Designing a minibinder against a TnsA endonuclease N-terminal domain-containing protein

The target, a TnsA endonuclease N-terminal domain-containing protein from Pseudomonadota: MHARRESRMSVRKVITRRSNHFRTYIPSIKNGRPTPCESMLEGMFARFCEVSPLVRSYEVQPERVTLDFGDHTERYVPDMHVQLATGKDVWVEVKPTVRLRSPRVAKRMAAAKAQFAAMGREFRVVTDAVLSTQPRAANILELMYHRREPLSLADASNLRTFLMNARLETVADLSALVGDLEAWRLLGLGIVGIDLDLPITSNSAIYLRGGHRHADIFA

The starting binder, 92 residues long: MLTEREPEFAALLMLIARGLIGRALRPSSYGQLDELRRRALKLGPDELYELVKETIRSLAEAGAFEGDNEAIAEALTESIEKRFDFMKAAFQ

Predicted structure:
């Protein structure tokens, strides 16, 4: 058996290795640079993190840890480290639900959770069951398209204050005032929020505090 | 009172003006609103409103709009005026 050090390190190399046939780069205002993702599901997670008002920043493949199985150990790199707006940190594996049916994979995820708990850290497995929920996944993709040309913190704060005084209630109200393109940009930037669990229409309620609703998978 | 700096008003008016003017601009001219935004933070509402109108006239004179520049400038000025009036009423 010559199961190489490189095969145990291949999880870390998945983003960069030449044998990987899938790679995508998710734009990120929060991180100031695109996020390299090696699967569609990881891309969905990155977009969720980008849109969520509860996420301050996120980082792919943040560190290597050692998993203890009793009779042997294995190296492991979680897919993401997420820093929440509260300052709380969460380490995340993004994995299709079908892969968790494998007893070997389930045991590895349990070992990872135990190892991170021993380090005083929260570990989560996030799956397509959460990330592919509609209409939220489609809404996030649409919002990402419009998430561009960030406003300064001062401009965003001043804008919110004025909009609250104007007592706008719906996307249509916002669009009538600022125009359709700017309304979508404010939604994309999360300066104005909507309910991600509902189709976005002209009658959709808007939220001028707290950003998008139902953008929390970490509570 | 509307000659004093009002950041909330300026942030909203500039967002609106950039949206309306930008849609009318020729693609080669899309970048011409950055200076207006920068100055918006220094002006009170009435001064900013006058600057926005002057900017529309200047852009029309330079042929920066896609189409009939004089007609477009007139329509944009009317649209800005209506929104400015709404904002004044809502701000007070």

The site is mostly helical. It combines the target's hydrophobic Leu159, Phe162, Leu177, Val178 and Leu186 with its charged Glu149, Asp155, Glu182 and Arg185. The binder meets it mainly with helices 1 and 4, and helix 2 adds a salt bridge.

All structures and substitution effects described here come from computer prediction, not from measurement. Each design is built on and compared with the parent, the best sequence up to that point.

1. Q: What does E8D, in the binder's first helix, do? A: Predicted binding is reduced. The parent's Glu8 lies against the target's Asn158, Thr161 and Phe162, whereas the Asp8 design cannot be placed reliably. Aspartate keeps the charge but is one carbon shorter, which suggests that reach matters here. Glu8 stays.

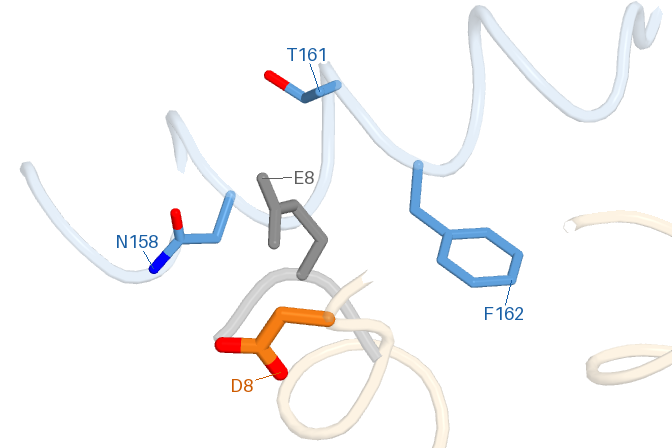
E8D laid onto the parent's pose, with the old side chain gray, the new one orange and the target's Asn158, Thr161 and Phe162 blue. Dashes in these pictures mark polar contacts in a single prediction; some don't hold up in repeat predictions, and the text doesn't count them.

2. Q: How does the binder fare with I16M in helix 1 and R83W in helix 4? A: It comes out far behind in the prediction, and neither substitution is kept. In the parent, Ile16 touches the target's Leu177 and Val178, and Arg83 hydrogen-bonds to the target backbone at Ala176 and Leu177. The new design has no dependable docking arrangement. Tryptophan may be unable to replace those bonds, or methionine may fit poorly, but the effects cannot be separated.

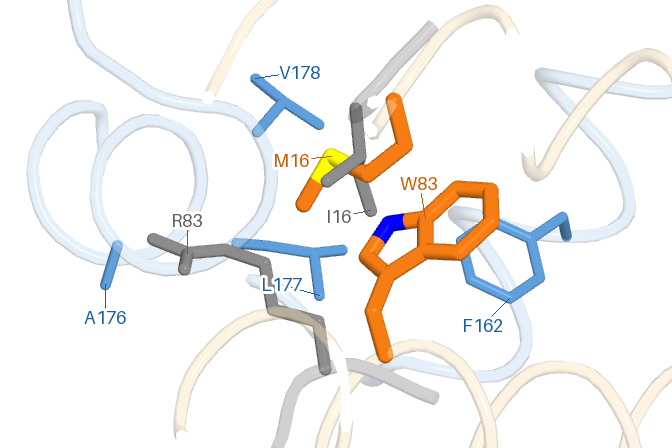
I16M and R83W, with the target's Phe162, Ala176, Leu177 and Val178.

3. Q: What follows from F91V, near the end of helix 4? A: Predicted binding is essentially unchanged. Valine meets the target's Phe162 as phenylalanine does, and the binder's Ala11 settles against target Asn158. An aromatic ring therefore seems unnecessary for this hydrophobic contact. The starting sequence remains the parent.

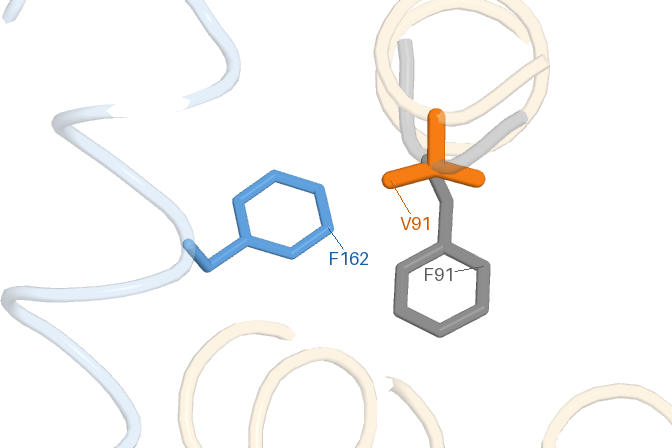
F91V beside the target's Phe162.

4. Q: What is the effect of I16V? A: The modelled interaction gets weaker, so Ile16 is retained. Isoleucine rests on the target's Leu177 and Val178, while valine leaves the binder's position uncertain. Both side chains are branched and hydrophobic, so isoleucine's extra carbon may be needed to close the gap to this surface.

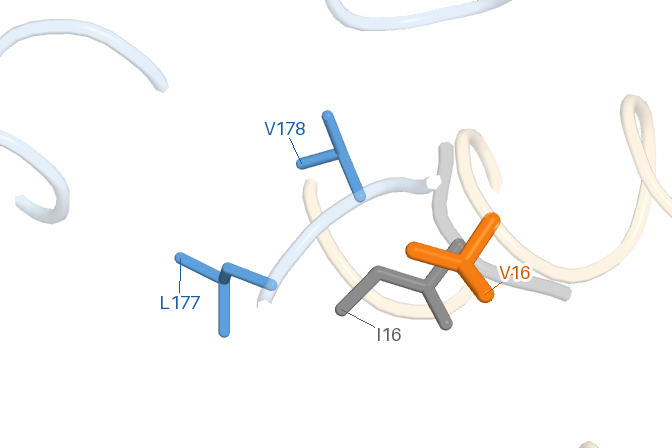
I16V with the target's Leu177 and Val178.

5. Q: How does A11M, also in helix 1, compare with the parent? A: Predicted affinity falls. The binder's Ala11 only grazes the target's Asp155, Asn158 and Leu159, and with methionine no clear binding mode emerges. The space between the helices may be too shallow for a long side chain. Alanine stays.

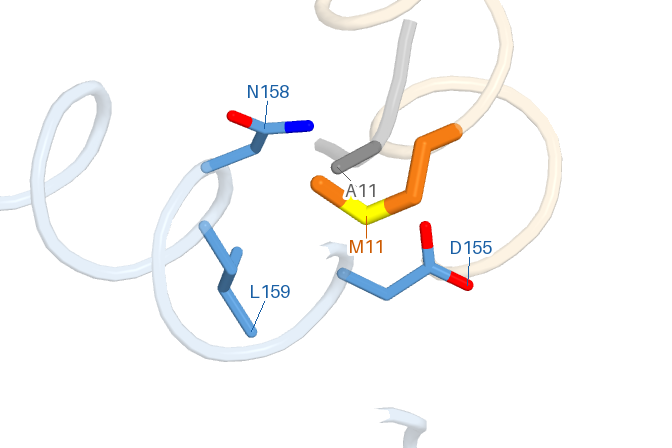
A11M near the target's Asp155, Asn158 and Leu159.

6. Q: What happens when E8Q and F91M are made together? A: Predicted binding is improved, and this design becomes the parent. Gln8 keeps the contacts with the target's Asn158, Thr161 and Phe162, and Met91 still meets target Phe162. The binder's Leu12 also reaches target Leu163. Glutamine offers glutamate's length without its charge, and flexible methionine may adapt well to an aromatic ring, but this comparison alone cannot credit either.

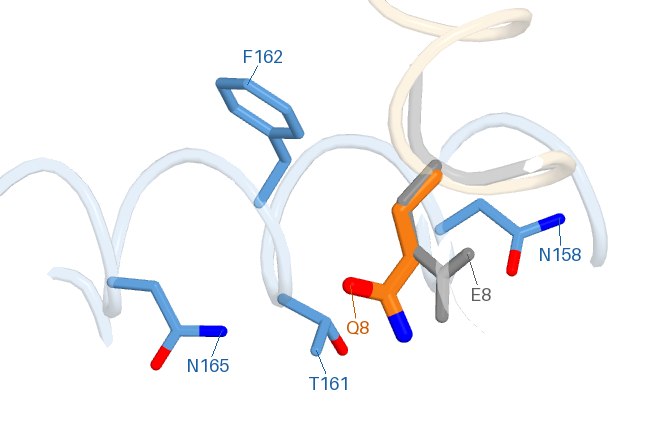
E8Q with the target's Asn158, Thr161, Phe162 and Asn165.

7. Q: What comes of pairing R37L in helix 2 with R83Y in helix 4? A: Predicted affinity falls sharply, and both arginines are retained. The parent's Arg37 forms a salt bridge with target Asp155, while its Arg83 lies against target Leu177 and hydrogen-bonds to that residue's backbone. The substituted binder has no trustworthy placement. Leucine cannot form a salt bridge, and tyrosine probably cannot follow arginine's path to the backbone, so either or both could be responsible.

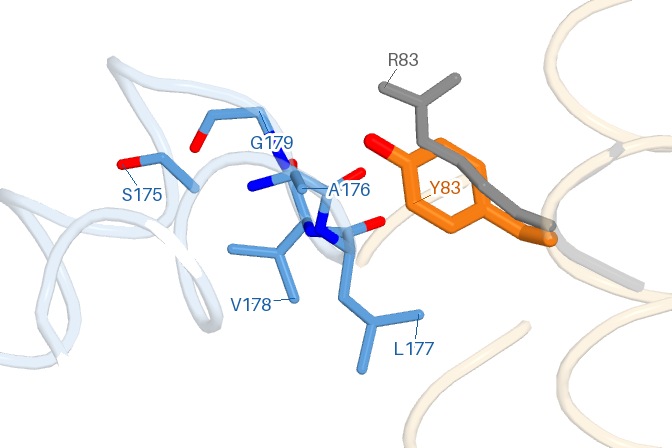
R83Y laid onto the parent's pose, with the target's Ser175, Ala176, Leu177, Val178 and Gly179.

8. Q: What does L15H do in helix 1? A: The modelled interaction gets much weaker. The parent's Leu15 sits among the target's Leu151, Leu159, Val178, Glu182 and Leu186, a largely hydrophobic pocket. With histidine, the prediction does not settle on a complex, plausibly because burying a polar ring there is costly. The substitution is dropped.

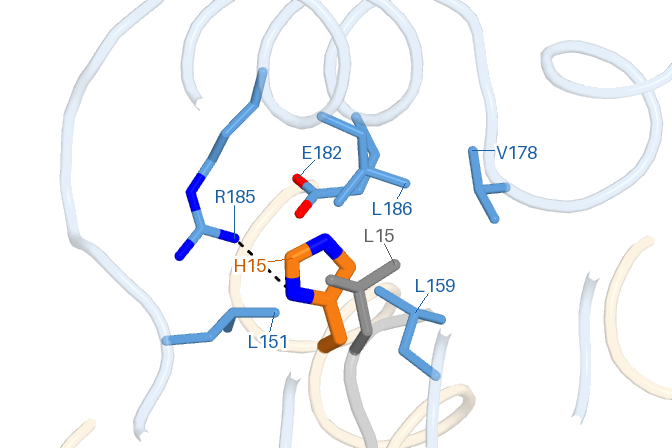
L15H among the target's Leu151, Leu159, Val178, Glu182, Arg185 and Leu186.

9. Q: What does L15F do at the same position? A: Predicted affinity rises sharply, and Phe15 is carried forward. The ring keeps leucine's contacts with the target's Leu151, Leu159, Glu182 and Leu186, and touches Arg185 in place of Val178. A larger nonpolar side chain probably fills the pocket better. Elsewhere, binder Leu12 picks up target Val178, binder Arg23 forms a salt bridge with target Glu182, and binder Arg83 hydrogen-bonds to the target backbone at Ser175. The binder's Ile16 leaves target Leu177, and its Arg18 is no longer close to the like-charged target Arg185.

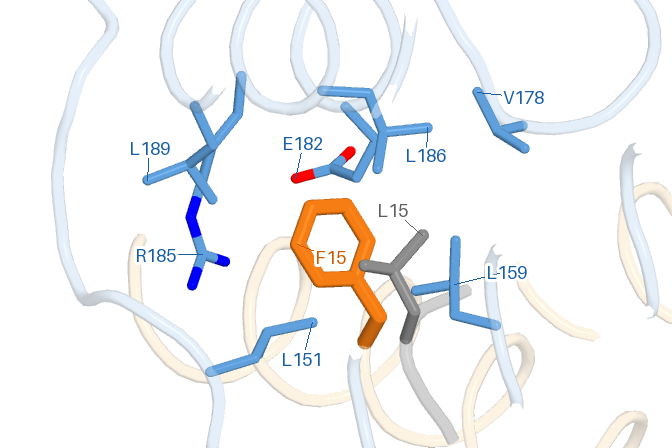
L15F among the target's Leu151, Leu159, Val178, Glu182, Arg185, Leu186 and Leu189.

10. Q: How does a design with both F15T and I16V fare? A: Predicted binding is greatly reduced, and the parent stands. Its Phe15 occupies the leucine-lined pocket and its Ile16 touches target Val178, but with the smaller pair the binder's location is unclear. Threonine probably leaves much of the pocket empty. However, I16V alone is unfavorable in design 4, so the loss cannot be assigned wholly to position 15.

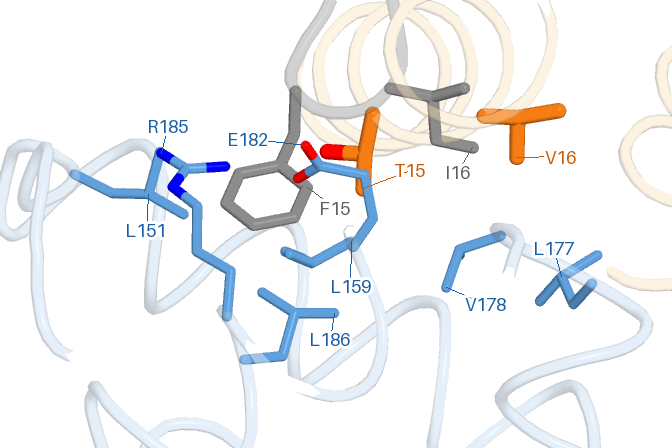
F15T and I16V, with the target's Leu151, Leu159, Leu177, Val178, Glu182, Arg185 and Leu186.

11. Q: What is the effect of P7R, early in helix 1? A: The design comes out ahead in the prediction and becomes the parent. Proline and arginine alike only brush the target's Asn158. Binder Ala11 loses its contact with target Asp155, and binder Leu12 its contact with target Leu163, so the contacts do not explain the gain. Arginine might suit the helix better, or complement the site's acidic residues from a distance.

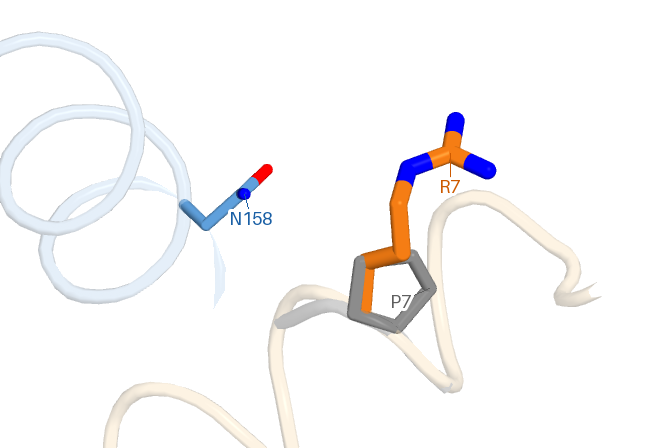
P7R near the target's Asn158.

12. Q: What follows from R18V, further along that helix? A: Predicted affinity stays about level. The binder's Arg18 forms a salt bridge with target Glu149, whereas valine simply rests against it. Binder Arg37 switches its salt bridge from target Asp155 to Glu149, and binder Ile16 gains contact with target Glu182. These shifts may offset the missing charge. The parent keeps Arg18.

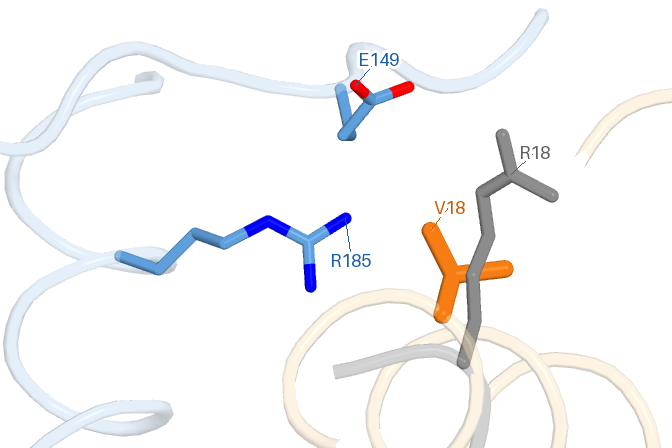
R18V with the target's Glu149 and Arg185.

13. Q: What happens when Q8E restores the starting residue at position 8? A: The modelled interaction is about as strong as before, and Gln8 stays. Both side chains lie against the target's Asn158, Thr161 and Phe162, so charge appears to matter little here. This hints that Met91 contributes to the gain in design 6, although the binder has since changed at other positions.

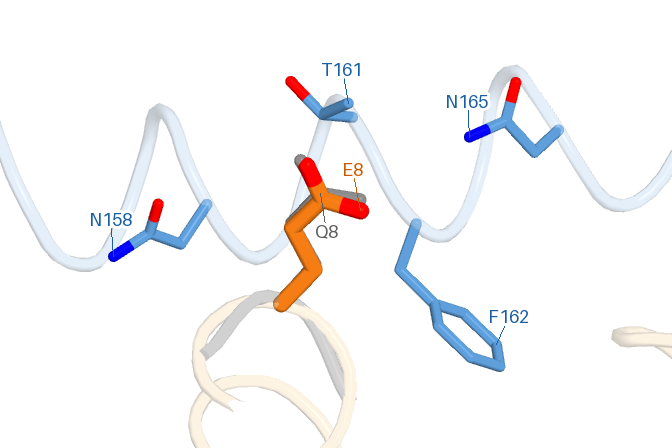
Q8E with the target's Asn158, Thr161, Phe162 and Asn165.

14. Q: How does F15S compare with the parent? A: It falls far behind in the prediction and is set aside. The parent's Phe15 contacts the target's Leu151, Leu159, Glu182, Arg185, Leu186 and Leu189, while the serine design finds no convincing fit. Small, polar serine presumably cannot supply the hydrophobic bulk this pocket favors.

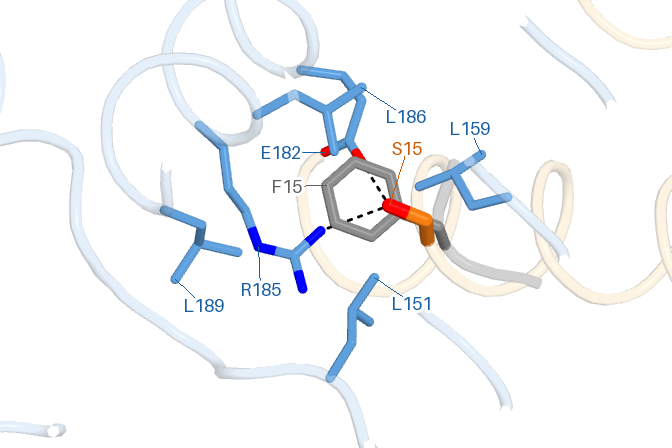
F15S among the target's Leu151, Leu159, Glu182, Arg185, Leu186 and Leu189.

15. Q: What does G22R do, late in helix 1? A: Predicted binding is greatly reduced, so Gly22 remains. Glycine has no consistent contact with the target, whereas arginine lies against target Glu149 and forms a salt bridge with it. However, binder Arg37 loses its bridge to target Asp155, and binder Arg83 loses its hydrogen bonds to the target backbone at Ala176 and Leu177. The new pairing may draw the binder away from more useful contacts, or the backbone may need glycine's flexibility here.

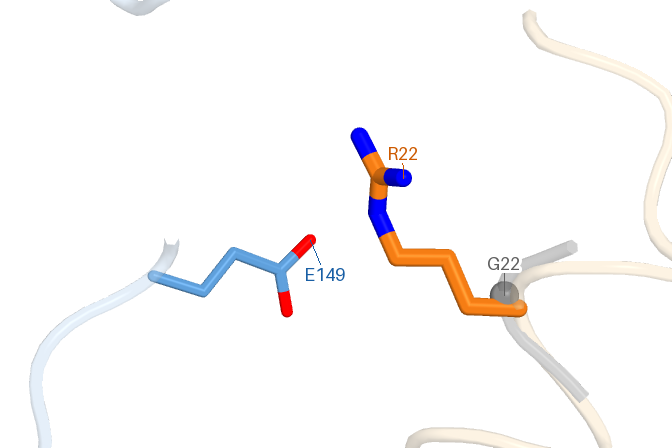
G22R beside the target's Glu149.

16. Q: What is the effect of Q8L? A: Predicted affinity drops steeply. The parent's Gln8 spans the target's polar Asn158 and Thr161 as well as Phe162, but leucine yields no well-defined complex. Taken with the aspartate and glutamate designs, this suggests that the position needs both length and a polar tip. Glutamine is kept.

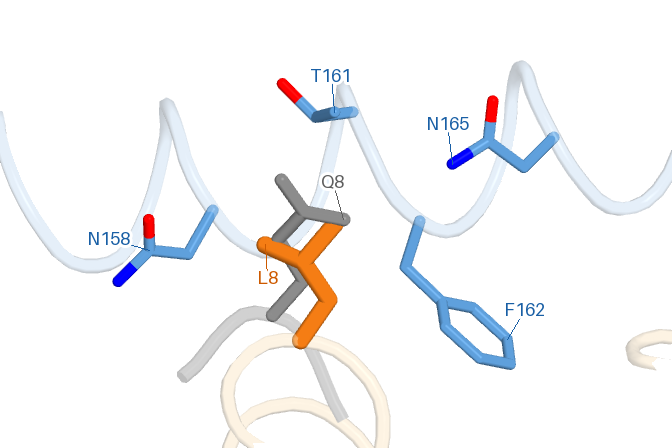
Q8L with the target's Asn158, Thr161, Phe162 and Asn165.

17. Q: How does the binder respond to F15Y? A: The modelled interaction gets much weaker, and Phe15 stays. Tyrosine still touches the target's Leu151, Leu159, Glu182, Arg185 and Leu186 and adds a hydrogen bond to the Glu182 backbone, but no longer meets Leu189. Binder Leu12 trades target Val178 for Leu163, and binder Ile16 regains target Leu177. Binder Arg83 loses its bond to the target backbone at Ala176 and its contact with Val178. Accommodating the hydroxyl seems to cost more than the new hydrogen bond returns.

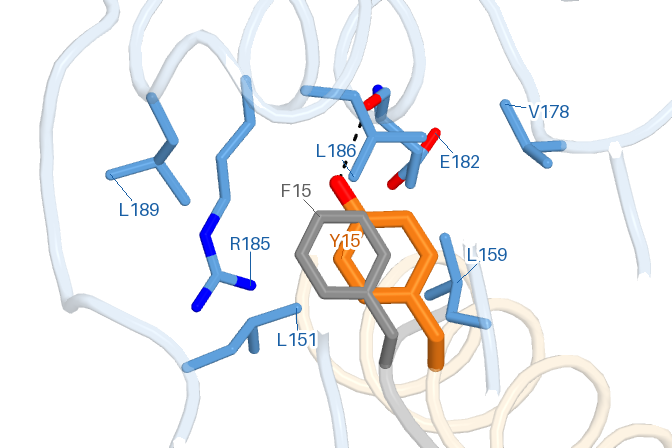
F15Y among the target's Leu151, Leu159, Val178, Glu182, Arg185, Leu186 and Leu189.

The best overall is design 11, which carries P7R, E8Q, L15F and F91M. Its interface is modelled with confidence, and its predicted binding is greatly improved over the start.

Its sequence is: MLTERERQFAALLMFIARGLIGRALRPSSYGQLDELRRRALKLGPDELYELVKETIRSLAEAGAFEGDNEAIAEALTESIEKRFDFMKAAMQ

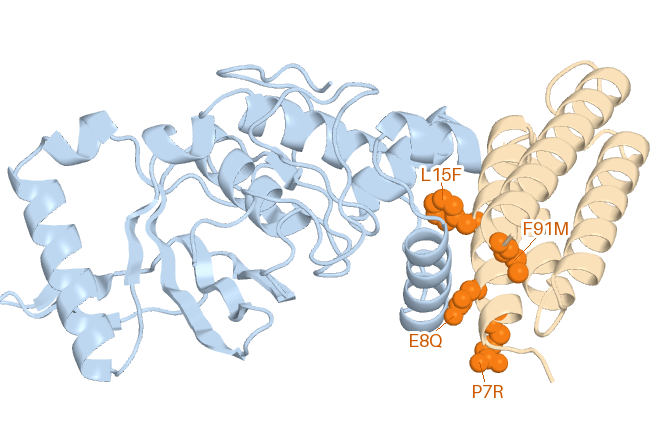
The final complex, with the target pale blue, the binder pale orange and the side chains that differ from the start as orange spheres.

Against this target, the predictions favor a large, nonpolar side chain at binder position 15, in the pocket lined by the target's Leu151, Leu159, Leu186 and Leu189. Phenylalanine does best of those tried and leucine is workable, while histidine, serine and tyrosine are strongly disfavored. The hydrophobic face continues with the binder's Phe9, Leu12, Met87 and Met91 around target Phe162, its Phe86 on target Ala176 and Leu177, and its Ile16 on target Val178. Position 8 favors a long side chain with a polar end, either glutamine or glutamate.

Among the polar contacts, the favored design keeps binder Arg83 on the target backbone at Ala176 and Leu177, Arg37 paired with target Asp155, and Arg23 paired with target Glu182, although none is tested by a single substitution. Arginine is preferred to proline at binder position 7 despite little contact, and position 18 tolerates valine. The predictions argue against shortening the side chains at positions 8 and 16, and against leucine at 8, methionine at 11 or arginine at 22. They also disfavor a new salt bridge or hydrogen bond that comes at the expense of Arg83's hold on the target backbone.